Student: The target is a bacterial hemerythrin-like domain-containing protein.

Target sequence: MKNITRELSEEHQNILKVIDLVLAECDKLEKGKEPDSVFFRDVILFIKKYADGFHHAKEEDILFKAMLNNLNNMHCNPIPVMLNEHDAGRQYVKNMTNALNRNKTSDLIENARGYCFLLKNHIYKEDNVLYPMAENSLTDIDKEKVEKQYKTVKADDFFETDIKTFIEKLLYSKAL

Starting minibinder: MSLSEEEFERQFRELLRDLVRELREIGVSPDDIAEVIRFFFFLAEPGTREALEDLRKQAARAIEFFRRRR

Predicted complex (target, then binder):
Amino acid sequence: MKNITRELSEEHQNILKVIDLVLAECDKLEKGKEPDSVFFRDVILFIKKYADGFHHAKEEDILFKAMLNNLNNMHCNPIPVMLNEHDAGRQYVKNMTNALNRNKTSDLIENARGYCFLLKNHIYKEDNVLYPMAENSLTDIDKEKVEKQYKTVKADDFFETDIKTFIEKLLYSKAL
Amino acid sequence: MSLSEEEFERQFRELLRDLVRELREIGVSPDDIAEVIRFFFFLAEPGTREALEDLRKQAARAIEFFRRRR
């Protein structure tokens, strides 16, 4: 009963937790709080190393390639749209980084919110549309290959212990 | 490269109507048609000329996909 998207959907939950923290922080900045640069640098690190370098890397290098090899089993091809959204996310992160480095709080809020709303919608589409298509279109042989290939992609050592501990650190830094 | 929002919606609605009609003529189940419609809304989100051009290609692809399986 293995499927090849369950772990990816679990990774989405980690991303969504961080997104909720970012949106809450953006609301505080809009009300006049000074930017918490440590928090935003940790968020940028999480996005670059976990959301992009680990999670999207598995999608782009492994899952999407396997889906493209099974196009005849798919009634449409959503992969180009998903890739474009990954690129849009990367651009938001670049803009966030620049805004943070230049103390441009209005730009930081705009781009952080842009990233968050893009990724929420993107994750919804993957969990509810794209991942079911992948499960229905890939052959069992290709599913086995995908699972083996996932094991070759490692989260960055930057998270020292594990991703859950890193996320808990972020949560506690914004302690209610 | 952009279309007005109103023109995009008009062309998207026409494309969907034609697609659904074709799929019904092939005998595609209501559940499968609903799934295709969901994907087409997914693909339509950019609201651009490029997205509309891609939607037309995807419609032809979906029709061919179901014809081969019918």
């Amino acid at each position: 009963m293995k499927n090849i998207t369950r772990e990816l959907s679990e990774e989405h939950q980690n991303i969504l937790k961080v997104i909720d923290l970012v949106l809450a922080e953006c609301d505080k900045l809009e009300k006049g709080k000074e930017p918490d640069s440590v928090f935003f640098r940790d968020v940028i690190l999480f996005i670059k190393k976990y959301a992009d370098g680990f999670h999207h890397a598995k999608e782009e290098d492994i899952l999407f390639k396997a889906m493209l090899n099974n196009l005849n089993n798919m009634h449409c091809n959503p992969i180009p749209v998903m890739l474009n959204e990954h690129d849009a996310g990367r651009q938001y992160v670049k803009n966030m980084t620049n805004a943070l480095n230049r103390n441009k709080t209005s730009d930081l809020i705009e781009n952080a919110r842009g990233y968050c709303f893009l990724l929420k919608n993107h994750i919804y589409k993957e969990d509810n549309v794209l991942y079911p298509m992948a499960e229905n279109s890939l052959t069992d042989i290709d599913k086995e290959k995908v699972e083996k290939q996932y094991k070759t992609v490692k989260a960055d050592d930057f998270f020292e212990t594990d991703i859950k501990t890193f996320i808990e650190k972020l949560l506690y830094s914004k302690a209610l | 490269m952009s279309l007005s929002e109103e023109e995009f919606e008009r062309q998207f609605r026409e494309l969907l109507r034609d697609l659904v009609r074709e799929l019904r003529e092939i005998g595609v189940s209501p559940d499968d048609i609903a799934e295709v419609i969901r994907f087409f809304f997914f693909l339509a989100e950019p609201g651009t000329r490029e997205a509309l051009e891609d939607l037309r290609k995807q419609a032809a692809r979906a029709i061919e996909f179901f014809r081969r399986r019918r």

Every structure here is a model, so each effect on binding is a prediction, not a measurement.

What happens when the binder's Glu45 goes to Arg?

Tutor: Predicted affinity stays about level. Glu45, in a binder loop, forms a salt bridge with the target's Lys125 and a hydrogen bond with its Asn121, but lies near the like-charged Glu85. Arg gives these up and only grazes the target's Val81, while binder Ala62 gains a backbone hydrogen bond to target His75. The gains and losses may cancel. The starting design remains the running best.

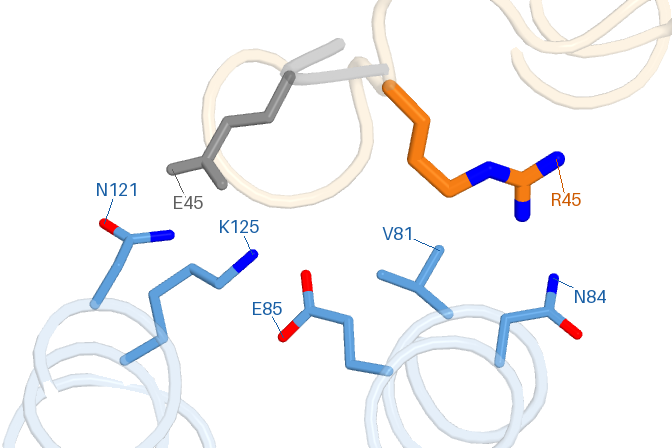
Glu45 to Arg near target Glu85, Asn121 and Lys125, with the old side chain gray, the new one orange and target residues blue. Throughout, dashed lines are the polar contacts of just the one model drawn; the text goes by what most predictions agree on, which may be fewer bonds.

Student: What about Arg61 to Gly, in the binder's third helix?

Tutor: There is no real change in predicted affinity, and the swap is not kept. Arg61 hydrogen-bonds to the backbone of Leu71 and Met74 in a target loop and rests against His75 and Cys76. Gly merely brushes His75, so those arginine contacts seem dispensable here.

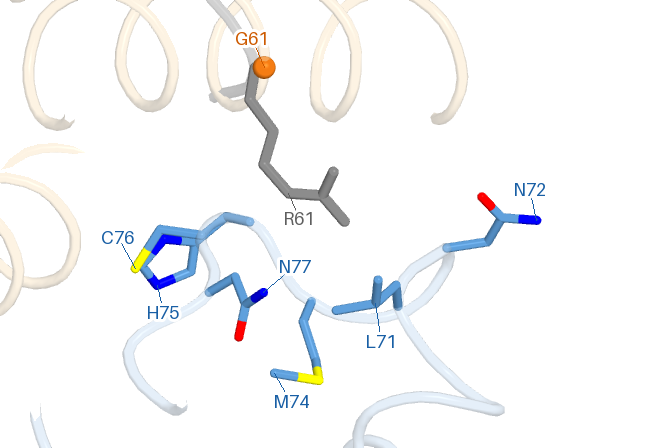
Arg61 to Gly beside target Leu71, Met74, His75 and Cys76.

Student: And Gln58 to Val, in the same helix?

Tutor: Predicted affinity falls sharply. Gln58 lies against the target's Cys76 and Asn77 and hydrogen-bonds to the Asn77 backbone. The mutant has no reliable modelled placement, so I can only infer the cause: Val is shorter, has no side-chain amide for that bond, and suits a helix less well.

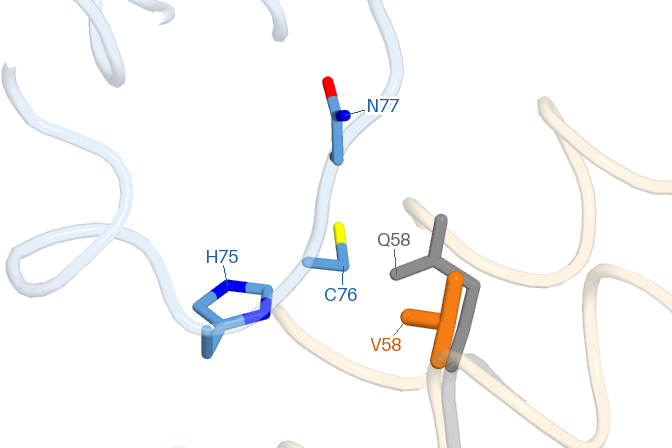
Gln58 to Val, laid onto the earlier design's pose, with target His75, Cys76 and Asn77.

Student: How does a mutant with both Glu45 to Trp and Phe65 to Ile fare?

Tutor: It shows a large decrease in predicted affinity, with no trustworthy bound arrangement. Trp cannot form Glu45's salt bridge, and Ile removes a third-helix ring that covers the target's Asn73, Met74 and His75. Arg45 manages without the salt bridge, so that loss alone is an unlikely cause, but neither swap can be singled out.

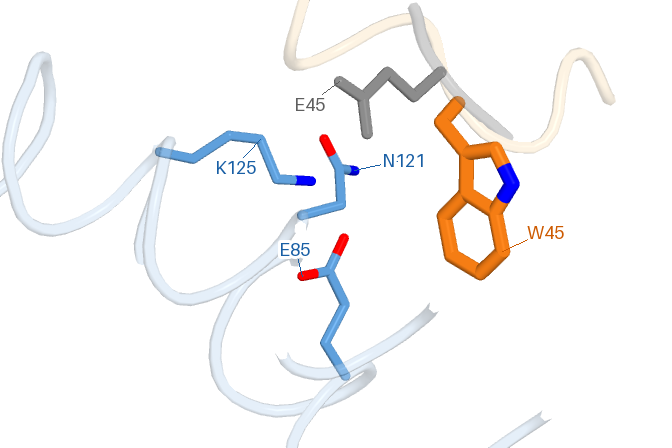
Glu45 to Trp, laid onto the earlier design's pose, with target Glu85, Asn121 and Lys125.

Student: What does Leu43 to Phe do, in the binder's second helix?

Tutor: Predicted affinity rises, and this mutant becomes the running best. Leu touches the target's Cys76 and Pro78. Phe leaves Cys76, keeps Pro78 and reaches Val81, Met82, Lys125 and Val129. The larger ring probably covers this mostly nonpolar helical surface better. Its binder neighbors adjust too: Phe42 picks up target Tyr124, while Phe39 gains Asn77 and loses His75, Val129 and Met133.

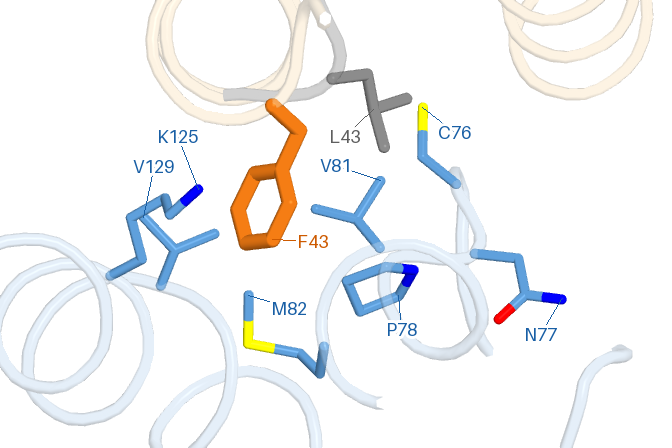
Leu43 to Phe among target Pro78, Val81, Met82, Lys125 and Val129.

Student: With Phe43 in place, what about Arg38 to Lys?

Tutor: That increases predicted affinity, so Lys38 joins the running best. Arg at this second-helix position has no consistent contact with the target. Lys lies along the target's Asn128 and Val129 and hydrogen-bonds to the Asn128 backbone, and binder Phe42 now meets Asn128 too. The charge is unchanged, so the shorter, slimmer side chain presumably fits better.

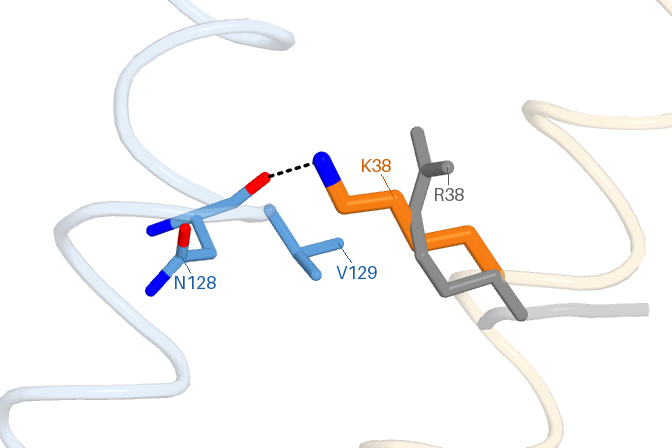
Arg38 to Lys beside target Asn128 and Val129.

Student: And Phe40 to His, also in the second helix?

Tutor: Predicted affinity rises, and His40 is carried forward. Phe sits against the target's Cys76, which His hardly reaches, so the direct contact doesn't explain the gain. Elsewhere, binder Phe39 regains target Met133, Phe66 settles against His75, and Glu45 is no longer close to the like-charged Glu85, although Phe65 loses Asn72. The smaller, more polar ring may let the binder seat itself a little differently.

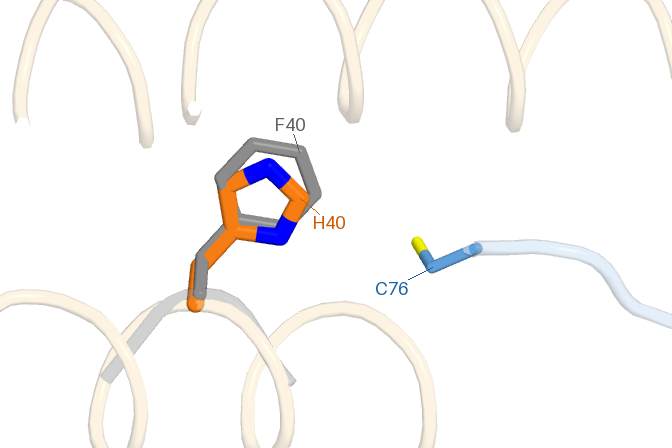
Phe40 to His next to target Cys76.

Student: What comes of changing the binder's Phe42 to Met?

Tutor: Predicted affinity decreases, so the running best stands. Phe42 lies on the target's Tyr124, Lys125, Asn128 and Val129, and Met keeps all but Asn128. Binder Phe39 also loses Met133, and Glu45 is back near Glu85. These wider shifts could matter as much as the local change.

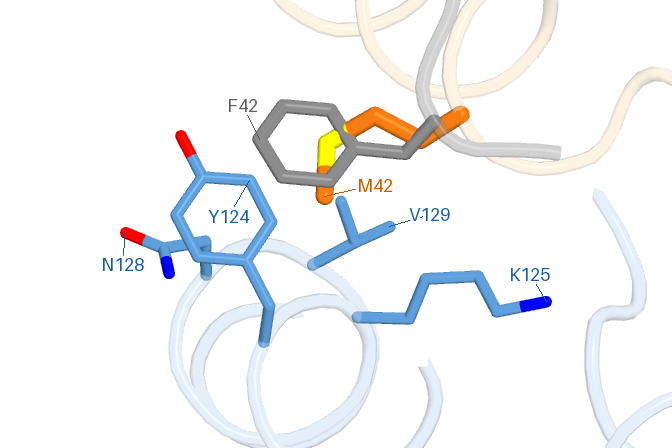
Phe42 to Met against target Tyr124, Lys125, Asn128 and Val129.

Student: How about Arg61 to His?

Tutor: A fall in predicted affinity rules this one out. His keeps the hydrogen bond to the target's Met74 backbone and the contact with His75, but loses Leu71 and Cys76. Since Gly is tolerated in the starting design, missing arginine contacts are an incomplete explanation. The ring may disturb the surrounding fit, as binder Ala62 loses its backbone bond to His75 and Phe39 loses Met133.

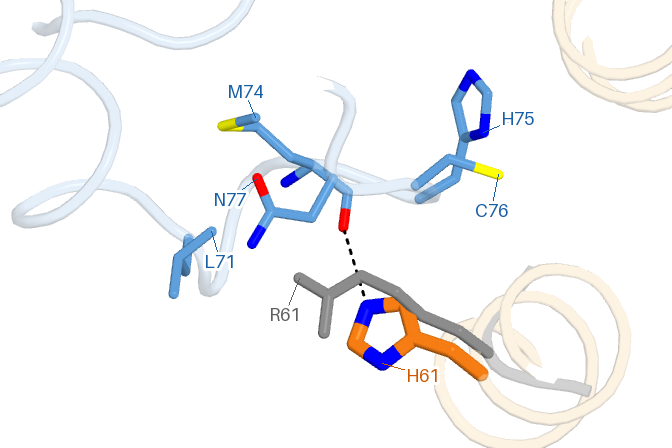
Arg61 to His beside target Leu71, Met74, His75 and Cys76.

Student: And Lys38 to Met?

Tutor: Predicted affinity falls steeply, and the mutant cannot be placed on the target with confidence. Met is similar in length but lacks the charged amine that bonds to the target's Asn128 backbone. Arg38 lacks that bond too and does far less harm, so losing the positive charge may also count.

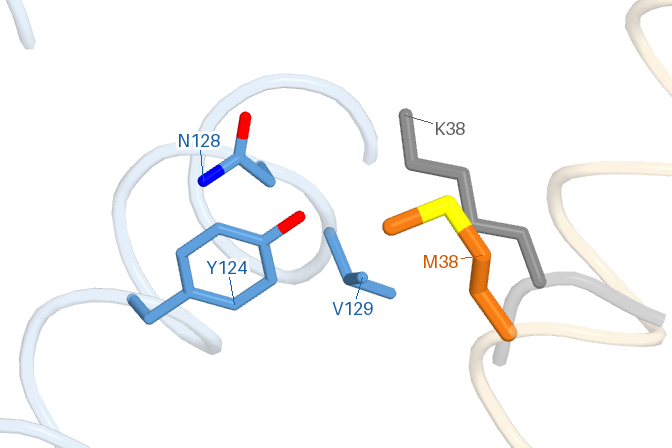
Lys38 to Met near target Tyr124, Asn128 and Val129.

Student: What does Phe42 to Tyr give?

Tutor: Essentially unchanged predicted affinity, so the running best keeps Phe. Tyr retains the same target neighbors and adds a hydrogen bond to Tyr124. That bond may do little more than replace the hydroxyl's bonds to water.

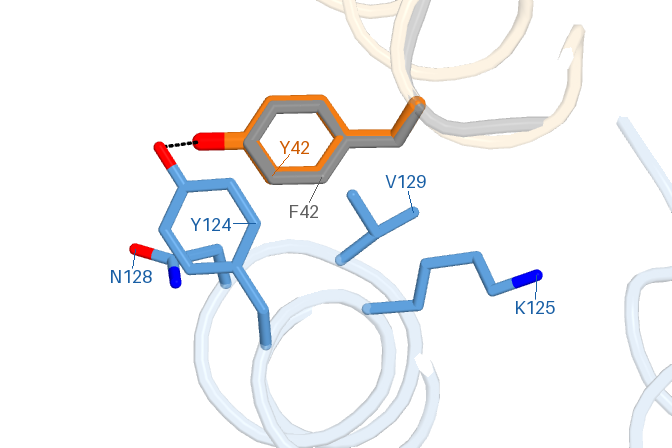
Phe42 to Tyr against target Tyr124, Lys125, Asn128 and Val129.

Student: Suppose Phe42 goes to Ala and Asp54 to Phe together?

Tutor: Predicted affinity increases, and both swaps enter the running best. Ala42 only skims the target's Tyr124, Lys125 and Val129. In the third helix, Asp54 has no lasting target contact, whereas Phe54 rests on Val81, a suitably nonpolar partner. Binder Phe39 also recovers target His75. The new ring might offset the lost one, or Ala might make room for a closer fit. Neither swap is tested alone, so the credit belongs to the pair.

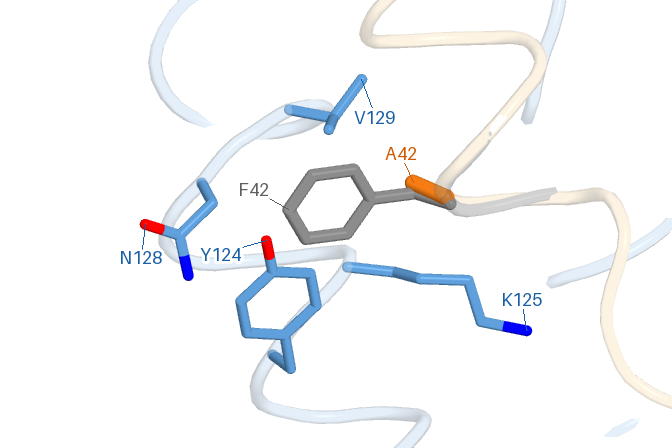
Phe42 to Ala beside target Tyr124, Lys125, Asn128 and Val129.

Student: What about the binder's Phe39 to Tyr?

Tutor: The decrease in predicted affinity is large. From the second helix, Phe39 spans the target's His75, Cys76, Asn77, Pro78, Val129 and Met133. Tyr keeps nearly all of that, with a hydrogen bond to the Asn77 backbone in place of simple packing there. The contacts alone don't account for the drop. Perhaps a hydroxyl is costly to bury or accommodate in so enclosed a spot.

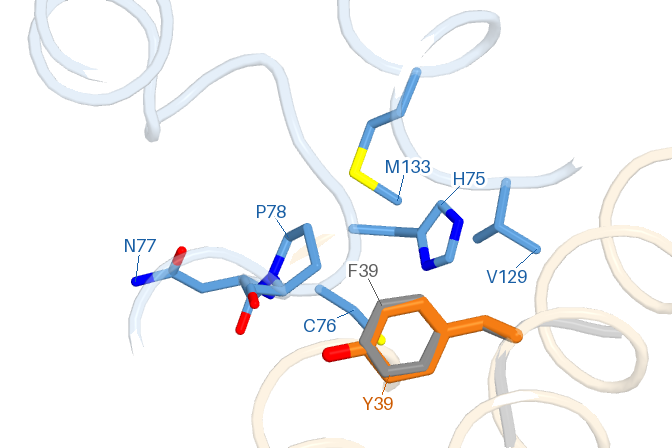
Phe39 to Tyr among target His75, Cys76, Asn77, Pro78, Val129 and Met133.

Student: And Glu35 to Asp combined with Phe66 to Tyr?

Tutor: Predicted affinity falls a long way. In the second helix, Glu35 and its replacement both just graze the target's His75. In the third, Phe66 sits against His75, while Tyr scarcely meets it. That weakened contact could contribute, but this mutant cannot separate the swaps.

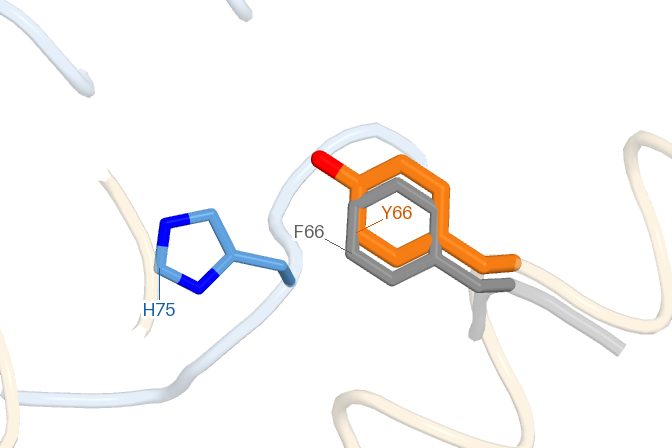
Phe66 to Tyr next to target His75.

Student: What does Glu35 to Asp do by itself?

Tutor: Predicted affinity decreases sharply here too, and no dependable pose emerges. This swap is therefore enough for a large loss, leaving the effect of Tyr66 unknown. Glu35's faint contact with target His75 explains little. Asp keeps the charge but is shorter and less favorable in helices, so it may unsettle the helix that carries Lys38, Phe39 and Phe43.

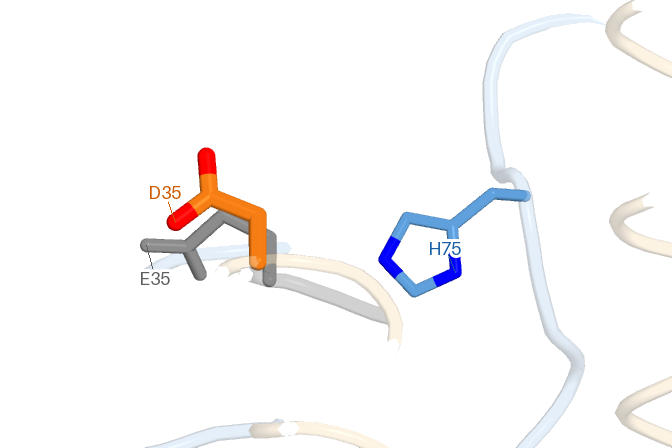
Glu35 to Asp, laid onto the earlier design's pose, with target His75.

Student: Which design is best overall?

Tutor: The one that carries Leu43 to Phe, Arg38 to Lys, Phe40 to His, Phe42 to Ala and Asp54 to Phe. Its predicted affinity is far above that of the start, and its interface is modelled with confidence.

Final sequence: MSLSEEEFERQFRELLRDLVRELREIGVSPDDIAEVIKFHFAFAEPGTREALEFLRKQAARAIEFFRRRR

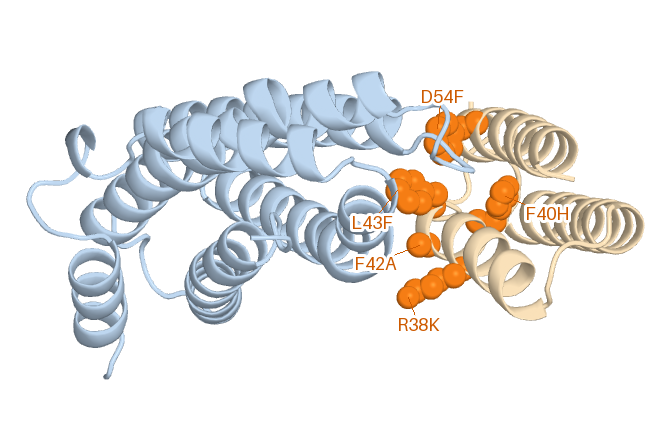
The whole final complex, with the target pale blue, the binder pale orange and side chains that differ from the start as orange spheres.

Student: So what does this target want from a binder?

Tutor: The predictions favor aromatic cover for its nonpolar surface: binder Phe39 bridging the target's His75 loop to Val129 and Met133, and Phe43 over Pro78, Val81 and Met82. Phe54 on Val81 is favored together with a small Ala42, and His is preferred to Phe at 40.

They also favor polar side chains that reach the target's backbone, with Lys38 bonding to Asn128 and Gln58 to Asn77. Binder Val36, Arg61, Ala62, Phe65 and Phe66 surround target His75, though the arginine appears dispensable in the starting design, as does Glu45's salt bridge.

The swaps to avoid, by these predictions, are Asp at 35, Met at 38 or 42, Tyr at 39, Val at 58, His at 61, and Trp45 paired with Ile65. Even a conservative swap can cost much predicted affinity, and an added hydrogen bond need not raise it.